The target was a DUF4332 domain-containing protein from Prochlorococcus, possibly represented by a single domain. Its binding site was a largely helical surface in which basic side chains lay among hydrophobic ones.

Target sequence: MNNKSLLKDLPKNFYQEEKILISNNIKTWDSLLSISDEEINHLIYGSLGSVRNLKRLKCIAYFICTLDIQLNEAALLMHSGLISNKAISRLTPQELVQKTGRFERILRTGRIPIIDLKKAHFLIEKAKKTLLDLPKSY

Starting 64-residue minibinder: DQEIIKIINELLDIYDVLIDDLMAEIKSGKIGSEKKKEHEETIKIYLKIVFNLIEMLVEVQLDQ

Computed backbone of the complex, before any changes:
Amino acid sequence: MNNKSLLKDLPKNFYQEEKILISNNIKTWDSLLSISDEEINHLIYGSLGSVRNLKRLKCIAYFICTLDIQLNEAALLMHSGLISNKAISRLTPQELVQKTGRFERILRTGRIPIIDLKKAHFLIEKAKKTLLDLPKSY
Amino acid sequence: DQEIIKIINELLDIYDVLIDDLMAEIKSGKIGSEKKKEHEETIKIYLKIVFNLIEMLVEVQLDQ
Repeated sequence: MNNKSLLKDLPKNFYQEEKILISNNIKTWDSLLSISDEEINHLIYGSLGSVRNLKRLKCIAYFICTLDIQLNEAALLMHSGLISNKAISRLTPQELVQKTGRFERILRTGRIPIIDLKKAHFLIEKAKKTLLDLPKSY
Repeated sequence: DQEIIKIINELLDIYDVLIDDLMAEIKSGKIGSEKKKEHEETIKIYLKIVFNLIEMLVEVQLDQ
């Protein structure tokens, strides 16, 4: 089993959701990606977790599974307002770097961007490929 | 829904341009220290707006 595919080491704000998923035998990103919005509502009912957080984790799972990237990279895409491969596929590498590095650049943190131009080009090409491989309504 | 998503993205584009213009003026060296400080404070306000717009954008898109 690929350790990259396992639901573990999530940020602290997802602690309740991590517990809920594991206790319901949802232990991989691809299994999380497969659950519906109705199943999310069912899992959360009567718990300390939130539908909001599970939907965000499902978005992260989508990027990990379709773009073959790390958790921190997938979370950064989502927190940049990019929630689909279609949205990524329409960007230039420069635009993707701008959107994902907005806060570090403007706040002058001095941190090296997680997504540079080379990575951005790779992600855009990967996103375009996934759209060609999905001829169904999904 | 899709119209709300379009509007939020247009607003994000507008704020990105506004921030870039302010940062370019700061980098130009053609403004005094008081104006530079005003621009830096304005940029901080715009970043908070951008953060909130992104959170709205994520919420609206994931609730579809």

All structures and binding effects described here were computed, not measured.

In the starting model, binder helix 1 met target Arg102 and Ile106. Helix 2 ran from target Phe103 and Ile106, past loop residues Gly81 and Ile83, to Arg52, Lys55 and Arg56. All mutations were in the binder, and each variant was built on and compared with the reference, the best design up to that point.

## Variant 1

Ile43Arg + Glu55Pro was strongly disfavored by the calculation. No reliable complex emerged. In the reference, binder Ile43 grazed target Ile106, and Glu55 formed salt bridges with target Arg52 and Arg56. Proline would remove that charge pairing and probably distort helix 2, while arginine would add positive charge near a basic surface.

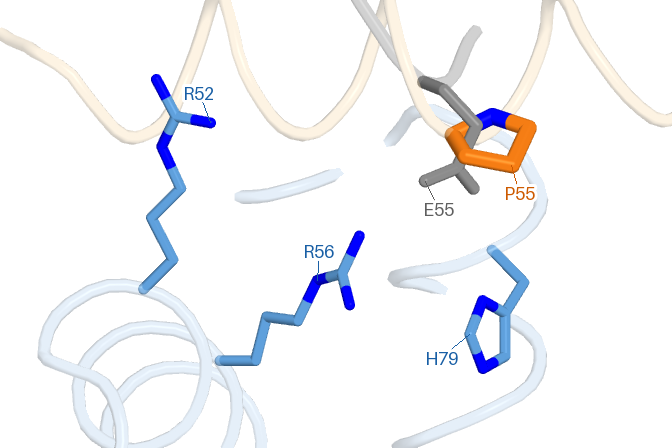
Glu55Pro, with the old side chain in gray, the new one in orange and target Arg52, Arg56 and His79 in blue. The close-ups each come from a single predicted structure, whose polar contacts are dashed; the text goes by what most predictions agree on, which may be fewer bonds.

## Variant 2

With Met23Leu + Glu59Asp, the modelled interface improved greatly, and this variant became the reference. On helix 2, Asp59 kept both salt bridges to target Arg52 and Arg56, perhaps at a lower cost in flexibility. On helix 1, Leu23 and Ile19 eased away from target Ile106, which binder Ile43 now engaged, and binder Asp20 gained a salt bridge with target Arg105. Neither mutation could be credited alone.

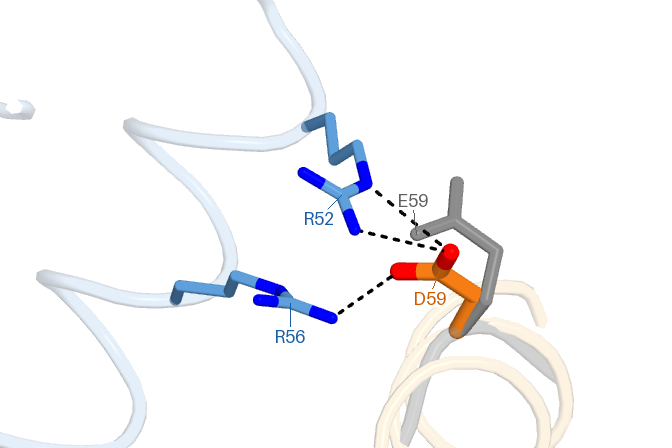
Glu59Asp beside target Arg52 and Arg56.

## Variant 3

Val58Gln + Asp63Glu was expected to reduce affinity sharply. Binder Val58 had nestled against target Arg56, Met78 and Ile83; glutamine instead hydrogen-bonded to the Met78 backbone, probably a poor exchange for nonpolar packing. At the end of helix 2, Glu63 failed to keep the salt bridge to target Lys55.

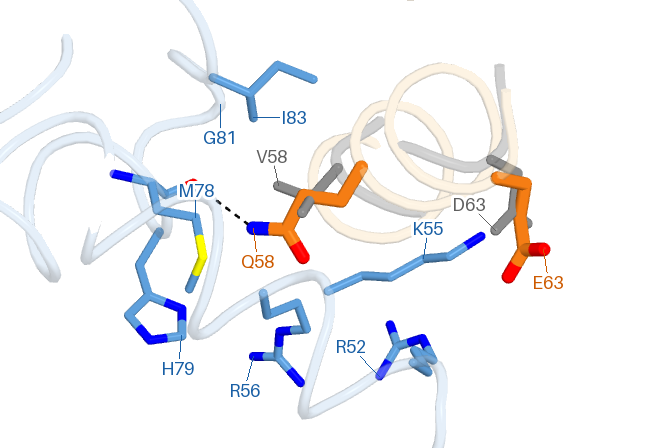
Val58Gln + Asp63Glu with target Lys55, Arg56, Met78 and Ile83.

## Variant 4

Leu12Asp + Leu62Arg was far inferior by the score, and the binder could not be placed with confidence. Leu12 on helix 1 had only brushed target Arg102, whereas Leu62 on helix 2 had rested against target Lys55, Arg56, Cys59 and Ile83. An arginine there would plausibly be repelled by its two basic neighbors.

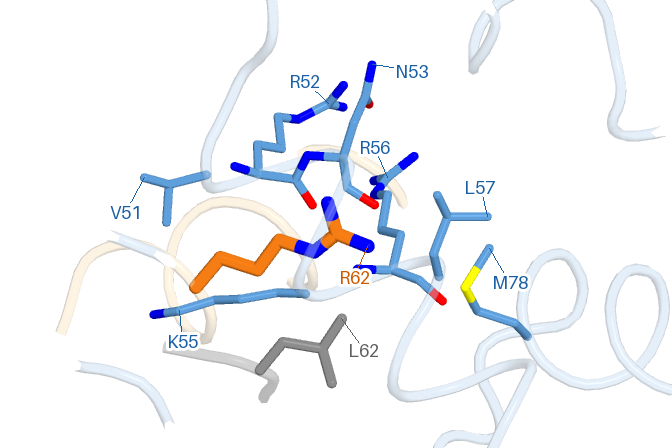
Leu62Arg, overlaid on the reference pose, near target Arg52, Lys55, Arg56 and Met78.

## Variant 5

The calculation strongly disfavored Val58Met + Asp59Glu. Of the valine's three target partners, methionine retained only Met78. Binder Glu59 lost the salt bridges to target Arg52 and Arg56. Because glutamate had made both in the starting design, the bulkier neighbor at position 58 may have shifted this part of helix 2.

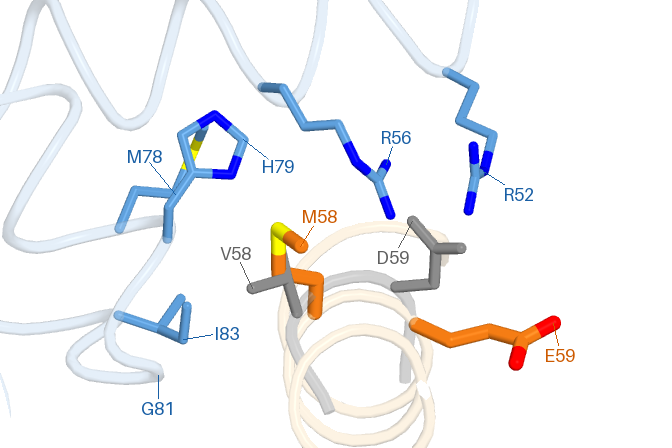
Val58Met + Asp59Glu with target Arg52, Arg56, Met78 and Ile83.

## Variant 6

The modelled interface deteriorated with Val58Leu + Gln61Met. Binder Leu58 still met target Arg56 and Met78, but no longer Ile83. Binder Met61 stayed against target Ile83, yet without an amide it lost the hydrogen bond to the backbone of target Gly81. Larger or more hydrophobic side chains apparently did not ensure a better fit beside this loop.

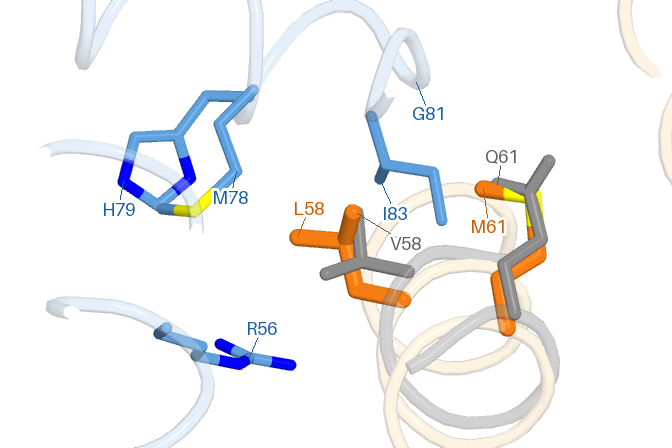
Val58Leu + Gln61Met near target Arg56, Met78, Gly81 and Ile83.

## Variant 7

Leu12Glu + Leu47Met was expected to reduce affinity substantially. The local contacts did not explain this: binder Glu12 gained a salt bridge with target Arg102, and Met47 on helix 2 added target Leu107 to its contacts with Phe103 and Ile106. Losses elsewhere may have mattered, as binder Asp16 gave up a hydrogen bond to target Gln98 and binder Ile43 left target Ile106.

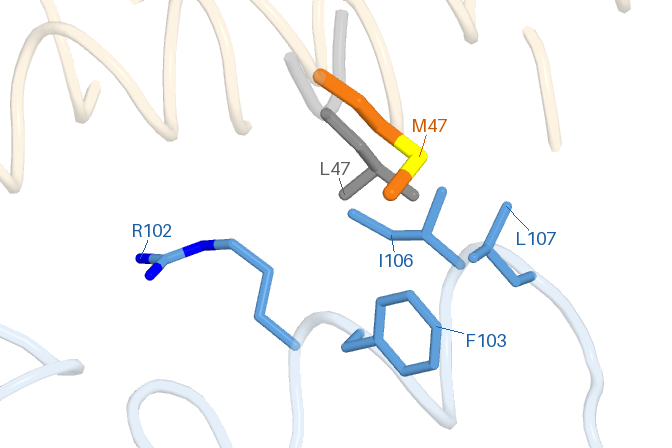
Leu47Met among target Arg102, Phe103, Ile106 and Leu107.

## Variant 8

Ile19His + Ile43Met was heavily disfavored by the calculation, which found no dependable binding mode. Binder Ile19 had lightly touched target Arg105, and binder Ile43 had lain against target Ile106. Replacing two branched hydrophobic residues may have loosened this end of the interface, although such modest contacts did not account for so large an effect.

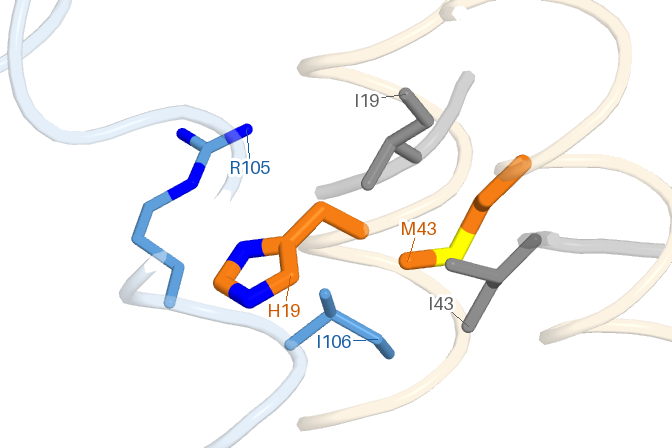
Ile19His + Ile43Met, superimposed on the reference pose, with target Arg105 and Ile106.

## Variant 9

For Val50Tyr + Leu62Met, the modelled interface deteriorated markedly. Both new side chains made contact: Tyr50 leaned on target Arg102, and Met62 added target Met78 to the leucine's partners. However, binder Leu47 and Ile54 both lost target Phe103, and binder Ile43 lost target Ile106. The local gains seemed to come at the expense of packing along helix 2.

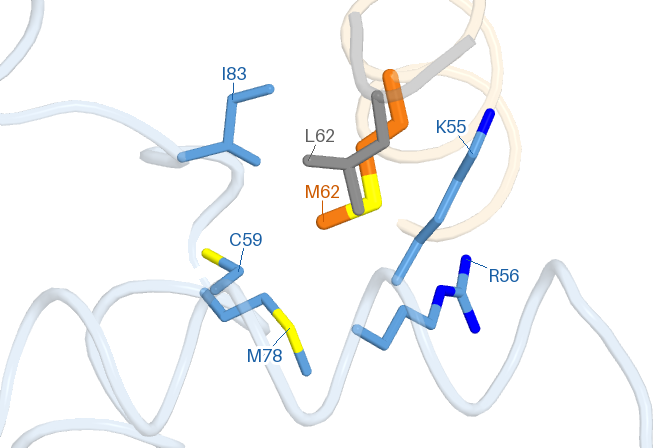
Leu62Met with target Lys55, Arg56, Cys59, Met78 and Ile83.

## Variant 10

By the score, Glu55Arg + Leu57Phe was much inferior to the reference. The charge reversal removed the salt bridges to target Arg52 and Arg56 and put a positive group close to the latter, making repulsion a likely contributor. Binder Phe57 lay against target Gly81, as leucine had, and found no additional partner.

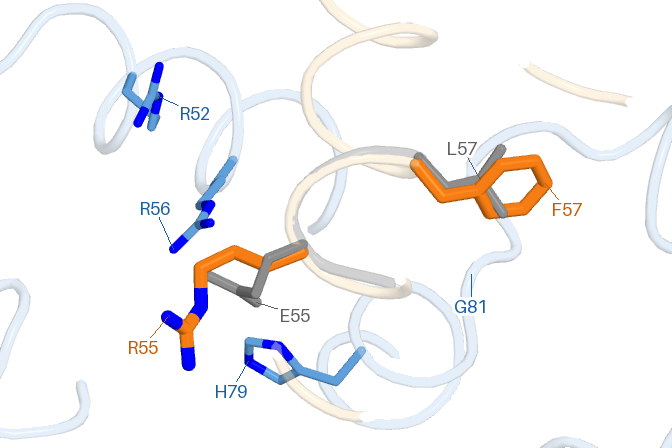
Glu55Arg + Leu57Phe facing target Arg52, Arg56, His79 and Gly81.

## Variant 11

Leu47Asp + Phe51Tyr was expected to leave affinity about unchanged, and the reference was retained. Binder Asp47 exchanged packing against target Phe103 for a salt bridge with target Arg105, while binder Tyr51 preserved the aromatic contact with that phenylalanine. On helix 1, Asp20 lost target Arg105, but Asp13 paired with target Arg102. Gains and losses appeared to balance.

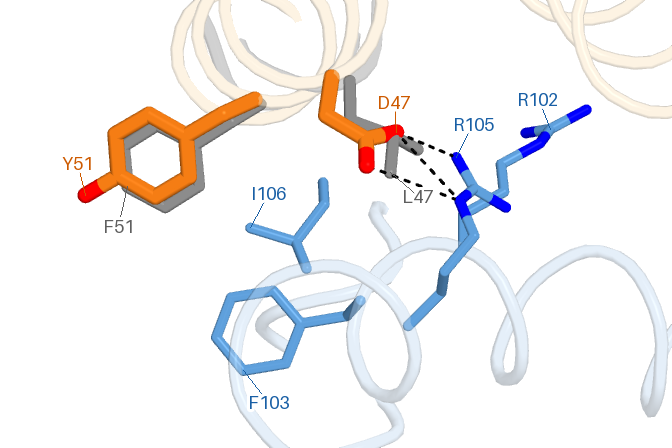
Leu47Asp + Phe51Tyr with target Arg102, Phe103, Arg105 and Ile106.

## Variant 12

Leu57Glu + Leu62Arg was strongly disfavored by the calculation and yielded no trustworthy complex. Charged residues replaced two helix 2 leucines, one covering target Gly81 and the other contacting target Lys55, Arg56, Cys59 and Ile83. The recurrence of this result with Arg62 suggested that positive charge was unsuitable there, although the mutation was never tested alone.

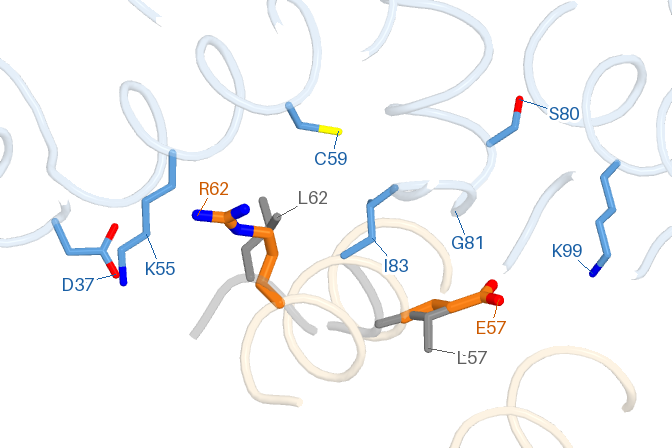
Leu57Glu + Leu62Arg with target Lys55, Cys59, Gly81 and Ile83.

## Variant 13

Ile19Arg + Phe51Met caused the modelled interface to deteriorate severely. Arg19 on helix 1 brought its positive charge close to target Arg102, presumably causing repulsion. Met51 on helix 2 still reached target Phe103, but a flexible chain may have matched that ring less well than an aromatic one.

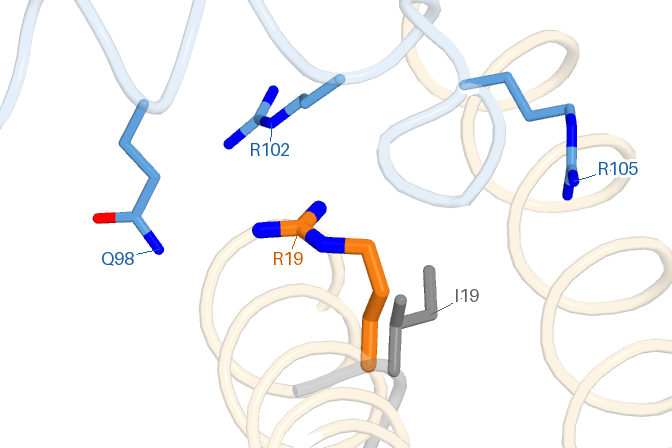
Ile19Arg near target Gln98, Arg102 and Arg105.

## Variant 14

Leu23Val + Leu62Phe was far inferior by the score. Shortening binder residue 23 removed its faint contact with target Ile106. Binder Phe62 kept all the leucine's partners, but nearby Val58 lost target Met78 and Asp63 lost its salt bridge to target Lys55. The rigid ring may have displaced the end of helix 2.

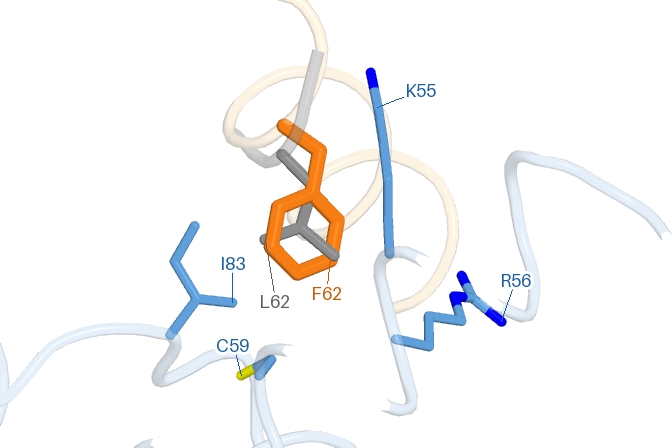
Leu62Phe against target Lys55, Arg56, Cys59 and Ile83.

## Variant 15

Ile54Leu + Asp63Asn was expected to enhance affinity and became the reference. Binder Leu54 kept target Ser80 and Phe103 while releasing His79, and binder Asn63 replaced the salt bridge to target Lys55 with a hydrogen bond. The benefit may have arisen on helix 1, where Leu12 and Asp13 engaged target Arg102 and Ile19 settled against target Arg105. However, variant 11 had gained the same contacts without a net advantage.

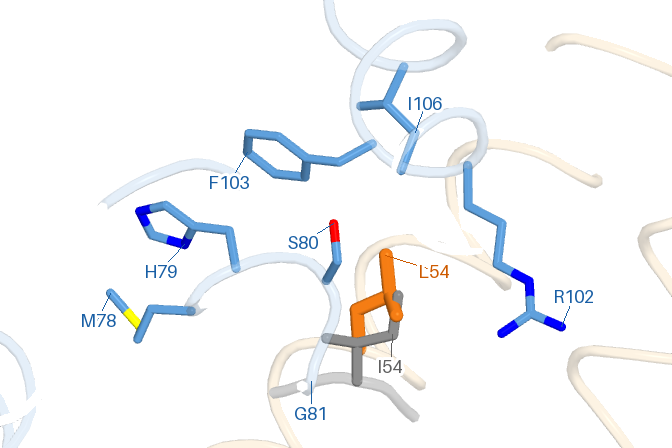
Ile54Leu with target His79, Ser80 and Phe103.

## Variant 16

Asp13Trp + Ile19Asp was inferior to the new reference by the score. Binder Trp13 forfeited the salt bridge to target Arg102 and found no stable partner. Binder Asp19 paired with target Arg108 and contacted Ile106, but the adjacent binder Asp20 lost target Arg105. The new pairing on helix 1 apparently did not make up for those lost.

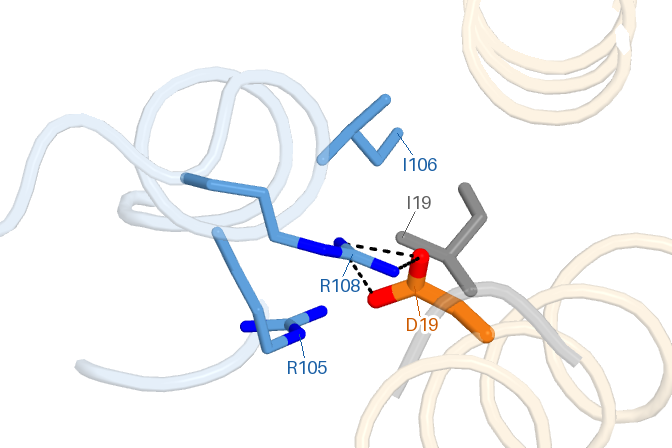
Ile19Asp beside target Arg105, Ile106 and Arg108.

## Variant 17

The calculation disfavored Asp16Ala + Leu47Tyr. Binder Asp16 had formed a hydrogen bond with target Gln98 and a salt bridge with target Arg102, neither of which alanine could supply. Binder Tyr47 retained target Ile106 but not Arg105. Reduced engagement of both arginines was a plausible cause.

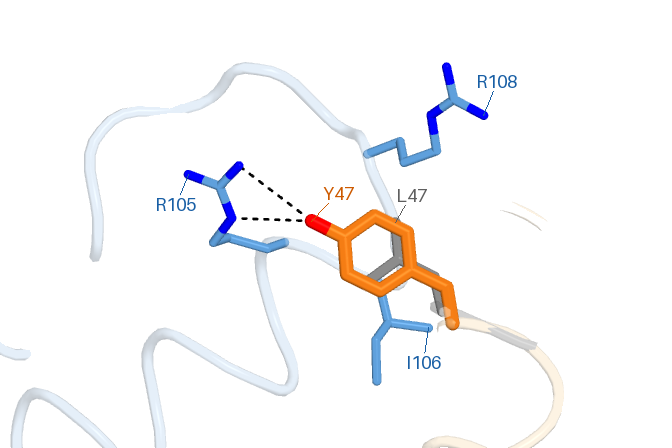
Leu47Tyr with target Arg105, Ile106 and Arg108.

## Variant 18

Val58Tyr + Leu62Val was expected to reduce affinity greatly, and the binder's placement became uncertain. In the reference, binder Val58 fitted against target Arg56, Met78 and His79, and binder Leu62 against target Arg56 and Ile83. Tyrosine may have crowded the first site, while valine may have been too short for the second.

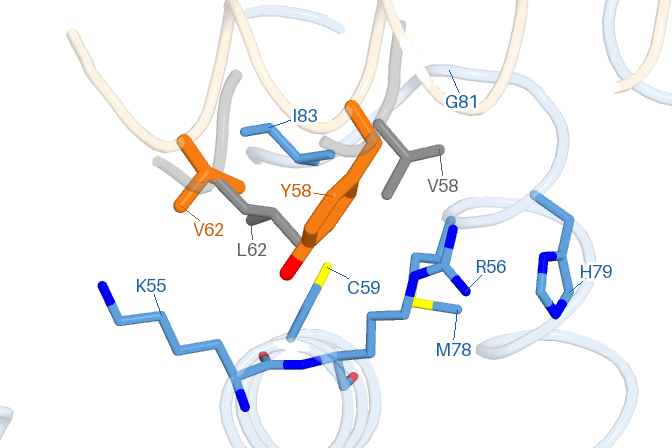
Val58Tyr + Leu62Val with target Arg56, Met78, His79 and Ile83.

## Final design and interface preferences

Variant 15 ranked highest overall. It carried Met23Leu + Ile54Leu + Glu59Asp + Asp63Asn, was far superior to the starting design by the score, and had a confidently predicted interface.

Final sequence: DQEIIKIINELLDIYDVLIDDLLAEIKSGKIGSEKKKEHEETIKIYLKIVFNLLEMLVDVQLNQ

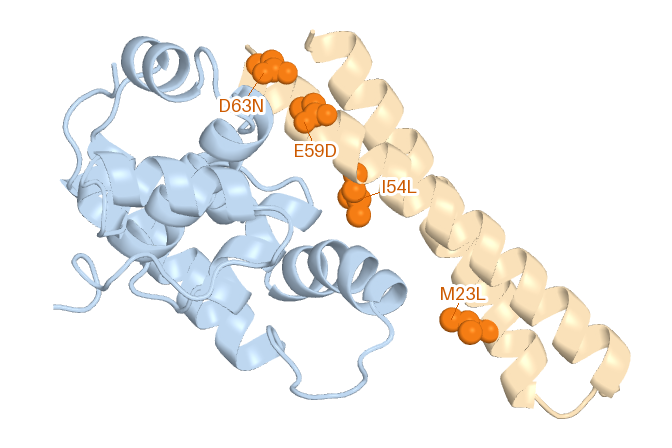
The final complex, with the target in pale blue, the binder in pale orange and side chains that differ from the start as orange spheres.

The predictions favored a closely fitted hydrophobic face on helix 2, supported by acidic residues opposite the target's arginines. Because mutations came in pairs, preferences at single positions remained inferences. The favored packing placed an aromatic residue at binder position 51 and leucine at 54 against target Phe103, leucine at 57 over target Gly81, valine at 58 beside target Met78, and leucine at 62 against target Arg56 and Ile83. Binder Leu47 and Val50 covered target Ile106, although aspartate at 47 was tolerated alongside Tyr51.

Among polar contacts, the predictions favored binder Glu55 and Asp59 opposite target Arg52 and Arg56, and binder Asp13, Asp16 and Asp20 opposite target Arg102 and Arg105. Amides at binder positions 61 and 63 supplied hydrogen bonds to the target's Gly81 backbone and Lys55, respectively. The predictions argued against arginine at binder positions 19, 55 and 62, proline at 55, side chains larger than valine at 58, and replacement of Leu62. They also did not reliably reward an added salt bridge or a bulkier side chain when existing contacts were lost in exchange.